Engineer: The target is a CARD domain-containing protein from Bursaphelenchus: MNITEHSAEIPLNPSRQQLEHEKSLNMERVRKQLTDVNIRDLVPTLVARQVLRTYEMSTVYSKTDPDGQLDKLIELLRTRNHWLGPLIDALIRSGQTTVAENLLRHTQSEM

The starting nanobody is: DVQLQASGGGSVQAGGSLRLSCVASQNILGFYAMGWYRQVPGSQRERVALITKSSTDYAGSVEGRFTISRDNAKNSIYLQMNNLKPEDSAVYYCRALSSGPYWGQGTQVTVSS

How does it sit?

Analyst: The structures and the interface-based outcomes are all computed, not measured. Numbering runs sequentially along each chain. In CDR1, Y32 nestles among target Q18, H21, L84, G85, I88 and L104. In CDR2, T52, S54 and S55 hydrogen-bond to target D89. Framework R47 and CDR3's R95 form salt bridges with target E101.

Engineer: What does T to S at position 52 do?

Analyst: It is predicted to boost binding and becomes the template. Serine keeps the hydrogen bond to target D89, though it loses threonine's contact with target I92. Binder S55 now touches that isoleucine, and binder S54 adds a backbone hydrogen bond to D89. Removing a methyl group may let the loop settle closer.

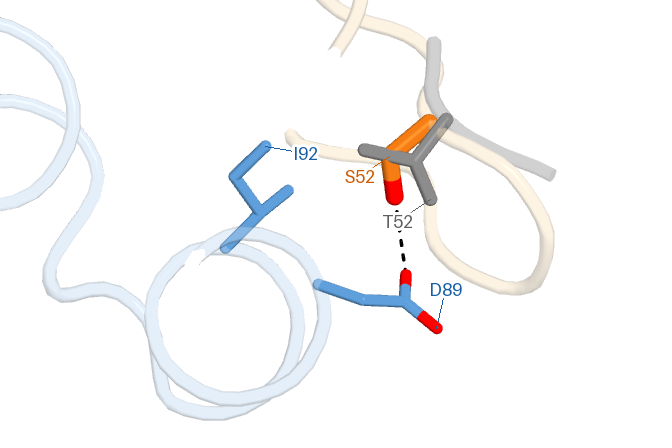
T to S at position 52, with the old side chain gray, the new one orange, and target D89 and I92 blue. Throughout, dashed lines are the polar contacts of just the one model drawn; the text follows the consensus of the predictions, so the two can differ.

Engineer: And S to N at position 52, S to D at 54 and D to K at 57?

Analyst: Predicted binding is greatly reduced. The old residues hydrogen-bond to target D89 and T97, but the variant cannot be placed reliably, so its contacts offer no explanation.

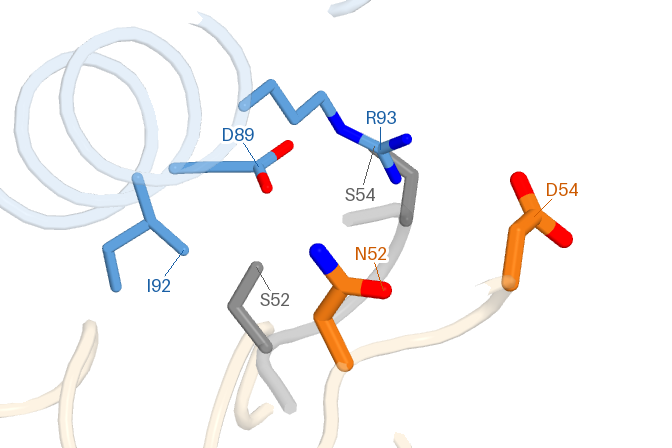
S to N at position 52 and S to D at 54, with target D89, I92 and R93.

Engineer: What about S to D at position 54 with S to T at 98?

Analyst: Predicted binding is essentially unchanged, so the template stays. Aspartate gains a salt bridge to target R49 but replaces a side-chain hydrogen bond to target D89 with a nearby like charge, effects that may cancel. Binder position 98 only grazes the target either way.

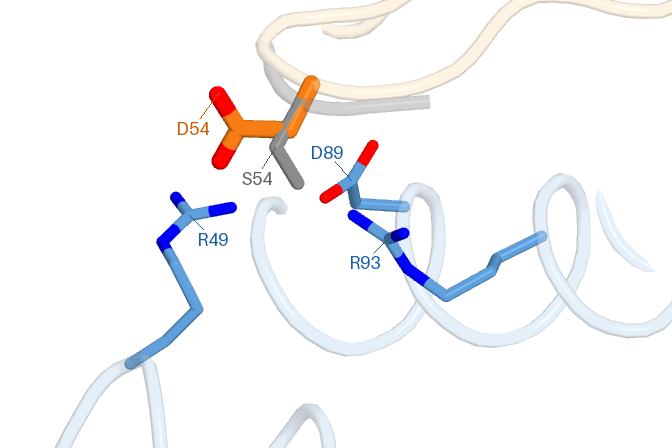
S to D at position 54, with target R49, D89 and R93.

Engineer: S to I at position 54, S to R at 99 and P to L at 101?

Analyst: Computed binding goes up, and all three carry forward. In a shifted pose, binder I54 rests against target R49 and D89. In CDR3, R99 adds a hydrogen bond to target S24, and leucine lies against target E101, L104 and R105, where proline has no steady contact. Binder G100 also gains a backbone hydrogen bond with target L104. The broader coverage probably helps, but no substitution is isolated.

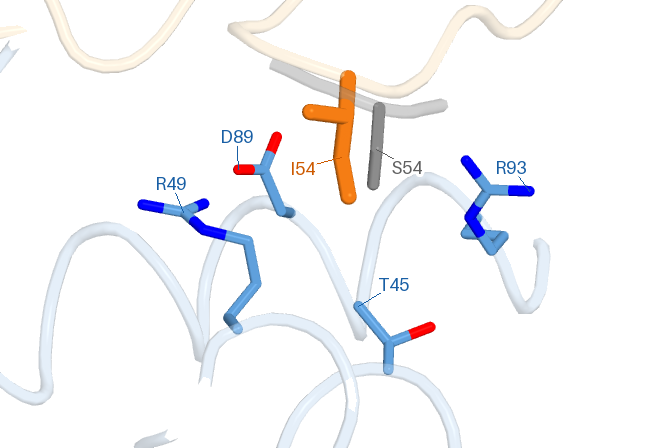
S to I at position 54, with target T45, R49, D89 and R93.

Engineer: How about L to F at position 50, S to H at 52 and R to G at 95?

Analyst: That variant is far inferior by the score. Both new rings touch target I92, but glycine gives up a salt bridge to target E101. The pose moves, and CDR1 loses hydrogen bonds to target Q18 and H21. Added bulk, lost charge or both could be responsible.

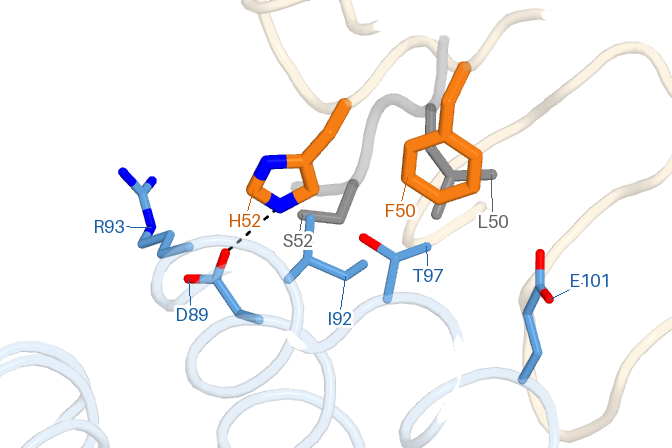
S to H at position 52 and L to F at 50, with target D89, I92, R93 and T97.

Engineer: And S to V at position 52 alone?

Analyst: Computed binding goes down sharply. Valine touches target D89 and I92 but has no hydroxyl to offer the carboxylate. Binder K53 and I54 also lose their backbone bonds to D89, and binder R47 loses its salt bridge. This suggests that a small hydrogen-bond donor here positions the whole loop.

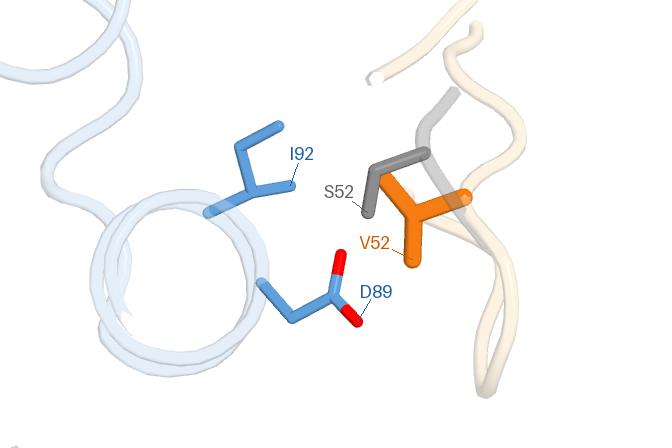
S to V at position 52, with target D89 and I92.

Engineer: What comes of T to Y at position 56 with D to N at 57?

Analyst: Predicted binding is improved, making this the template. Where threonine only brushes target I92, tyrosine lies along target M1 through T4, hydrogen-bonding to the M1 backbone and pairing its own backbone with that of N2. Asparagine trades a hydrogen bond with target T97 for one to the target I92 backbone. Engaging the target's N-terminus plausibly helps, though either substitution could contribute.

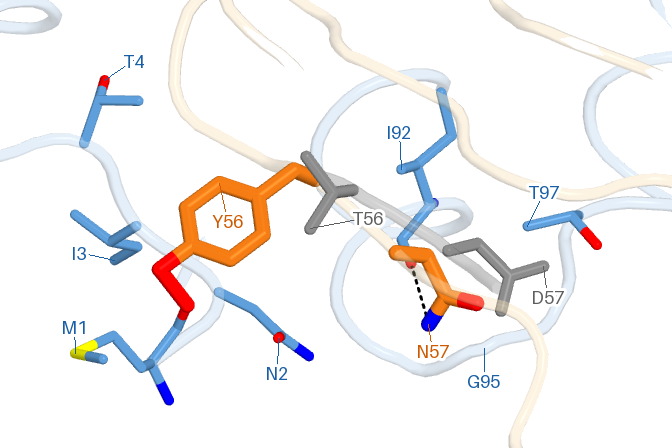
T to Y at position 56 and D to N at 57, with target M1 through T4, I92 and T97.

Engineer: F to W at position 31, A to T at 33 and L to Y at 101?

Analyst: Together they are predicted to diminish binding greatly. Neither CDR1 position makes much contact before or after. Of leucine's three partners, tyrosine keeps only target R105, and the shifted binder loses hydrogen bonds to target Q18 and H21. The larger side chains may disturb how the loops sit.

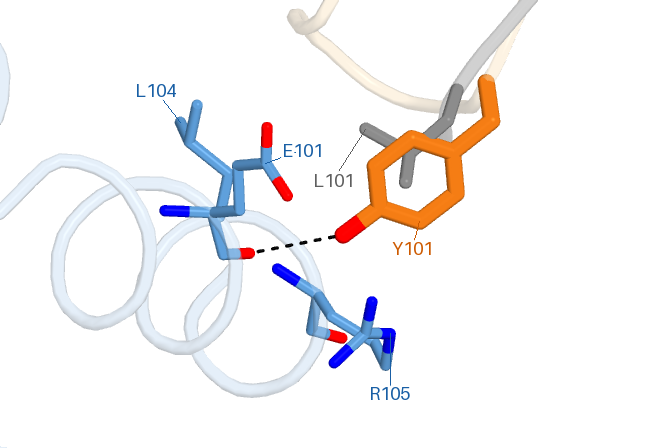
L to Y at position 101, with target E101, L104 and R105 and the old binder overlaid on the new pose.

Engineer: What about Y to I at position 32 and Y to S at 56?

Analyst: Predicted binding is reduced. Isoleucine reaches only target L84 and I88, losing the hydrogen bond to target H21, while serine lets go of the target's N-terminus. Two broad aromatic contacts shrink at once, so their costs cannot be separated.

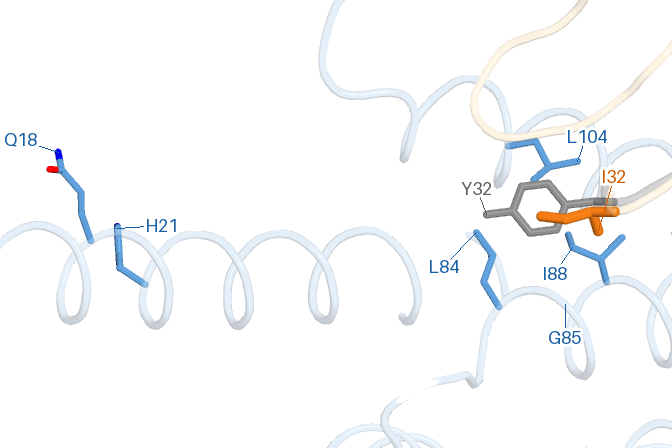
Y to I at position 32, with target Q18, H21, L84 and I88.

Engineer: G to R at position 30, S to E at 52 and S to G at 55?

Analyst: Computed binding falls steeply, and no dependable pose emerges. In the template, glycine's backbone bonds to target Q18 and both serines bond to target D89. Removing two hydroxyls while bringing a negative charge toward that aspartate is a plausible cause.

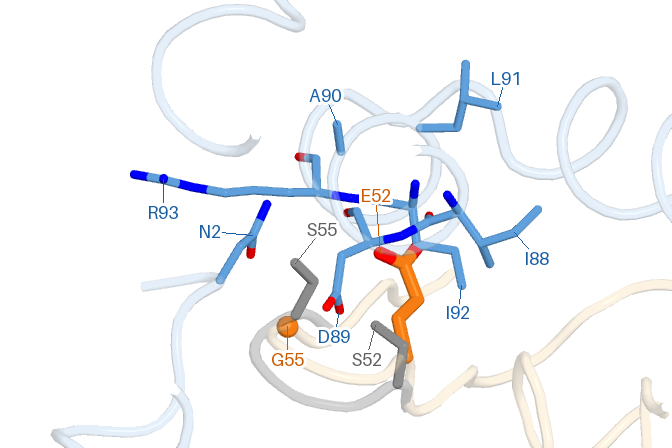
S to G at position 55 and S to E at 52, overlaid on the template's pose, with target D89, I92 and R93.

Engineer: And S to D at position 55?

Analyst: It is inferior by the score. Aspartate forms a salt bridge with target R93 but gives up serine's hydrogen bonds to target D89 and puts a like charge beside it. The new pairing apparently cannot repay that cost.

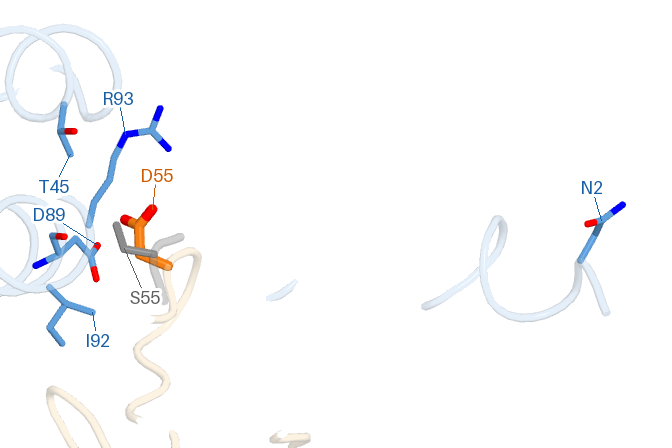
S to D at position 55, with target D89, I92 and R93.

Engineer: How do L to H at position 97 and G to R at 100 fare?

Analyst: They are predicted to diminish binding. Histidine keeps leucine's contact with target L104 but not target E101. Arginine hardly reaches target Q108, and glycine's backbone bond to target L104 disappears as the pose shifts. CDR3 seems to fit less snugly.

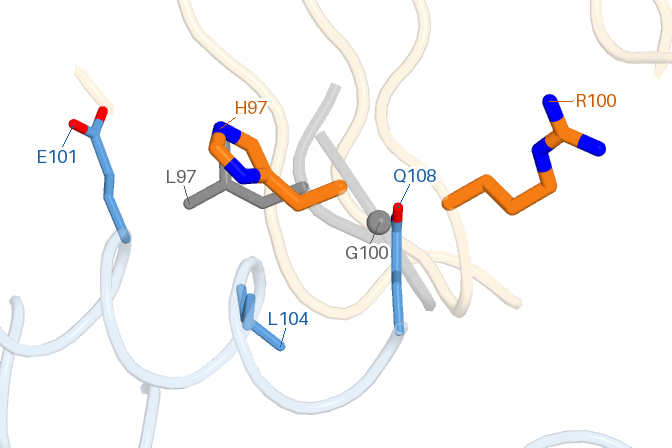
L to H at position 97 and G to R at 100, with target E101, L104 and Q108.

Engineer: F to Q at position 31 with Y to L at 32?

Analyst: Computed binding goes down. Binder position 31 has little contact to lose. Leucine retains the hydrophobic target residues L84, I88 and L104 but misses Q18, H21 and G85, suggesting that hydrophobicity alone cannot replace tyrosine's reach and hydroxyl.

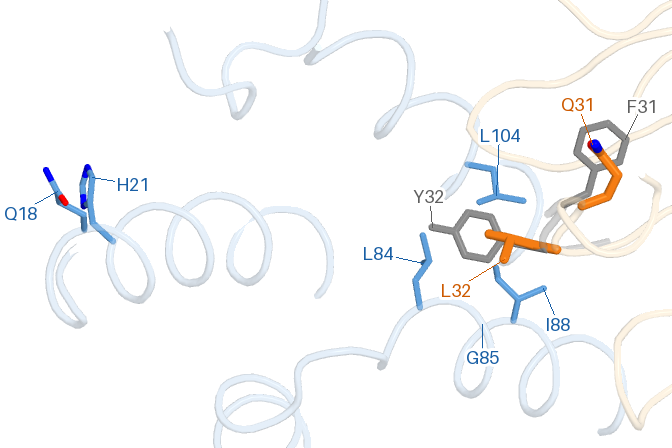
Y to L at position 32 and F to Q at 31, with target Q18, H21, L84 and I88.

Engineer: What about L to H at position 50 and Y to F at 102?

Analyst: The variant is about level by the score and is not kept. Histidine preserves contact with target I92 and T97 and adds a hydrogen bond to target E101, perhaps offset by binder S55 losing one to target D89. Neither ring at binder position 102 makes lasting contact.

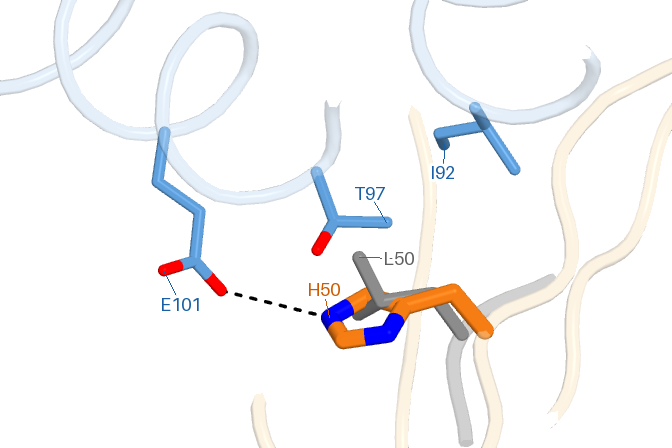
L to H at position 50, with target I92, T97 and E101.

Engineer: And K to N at position 53?

Analyst: Predicted binding is about unchanged, so lysine stays. Asparagine exchanges contact with target L12 for a hydrogen bond to the target P11 backbone. Both residues touch target R49 and bond to target D89 through their backbone, which may explain the tolerance.

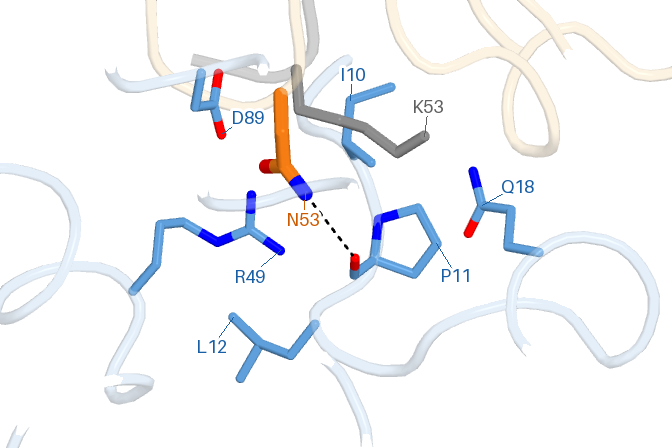
K to N at position 53, with target P11, L12, R49 and D89.

Engineer: Y to K at position 32 with L to N at 101?

Analyst: Predicted binding is reduced. Lysine still lies against target L84, G85, I88 and L104 but loses Q18 and H21. Asparagine keeps none of leucine's contacts, and the pose moves. Either loss could matter.

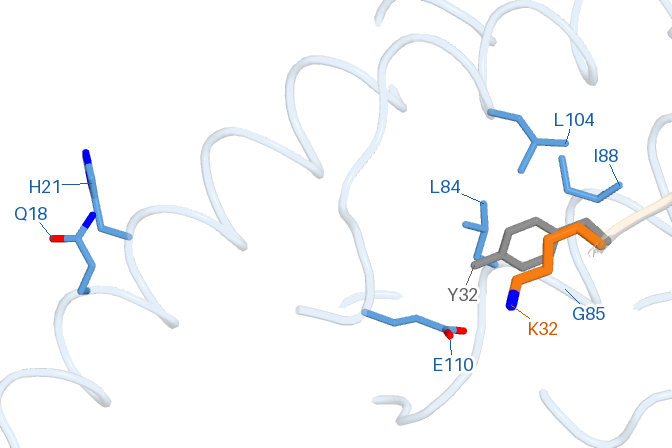
Y to K at position 32, with target H21, L84, I88 and L104.

Engineer: What about Y to A at position 32 and S to P at 55?

Analyst: Computed binding drops greatly, with no trustworthy placement to inspect. Alanine presumably cannot fill tyrosine's space, and proline lacks both the hydroxyl and the backbone NH that serine can offer target D89.

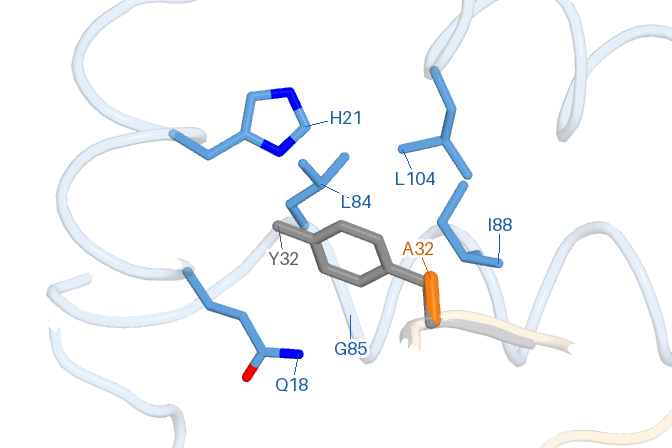
Y to A at position 32, overlaid on the template's pose, with target H21, L84, I88 and L104.

Engineer: Which design is best overall?

Analyst: The one combining T to S at position 52, S to I at 54, T to Y at 56, D to N at 57, S to R at 99 and P to L at 101. Its predicted binding is far better than the start's, and its interface is confidently modelled.

Its sequence is: DVQLQASGGGSVQAGGSLRLSCVASQNILGFYAMGWYRQVPGSQRERVALISKISYNYAGSVEGRFTISRDNAKNSIYLQMNNLKPEDSAVYYCRALSRGLYWGQGTQVTVSS

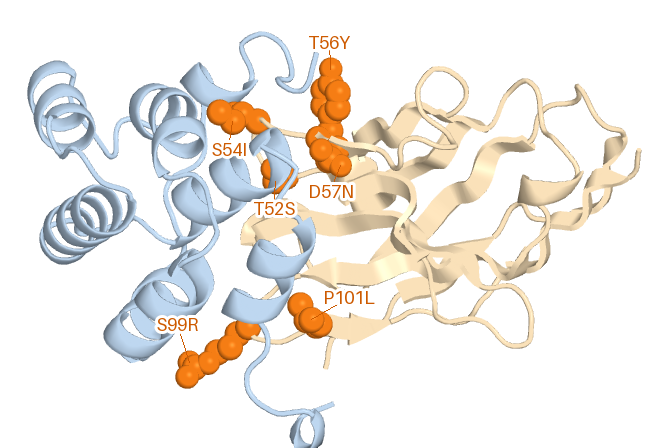
The final complex, with the target pale blue, the binder pale orange and side chains differing from the start as orange spheres.

Engineer: What does this target want from a binder?

Analyst: The predictions favor small hydroxyl side chains at binder positions 52 and 55, joining the loop's backbone around target D89. They favor tyrosine at 32, spanning a hydrophobic patch and bonding to target H21, and the best design keeps binder R47 and R95 paired with target E101. Judging from combined substitutions, they also favor binder Y56 along the target's N-terminus, N57 by target I92, and L97, G100 and L101 against target L104. Binder positions 50, 53 and 54 allow some variety.

The predictions argue against bulky or purely hydrophobic residues at 52, negative charge at 55 and nonaromatic replacements at 32. A new salt bridge or hydrogen bond brings no predicted gain in these variants when it only replaces a bond to target D89.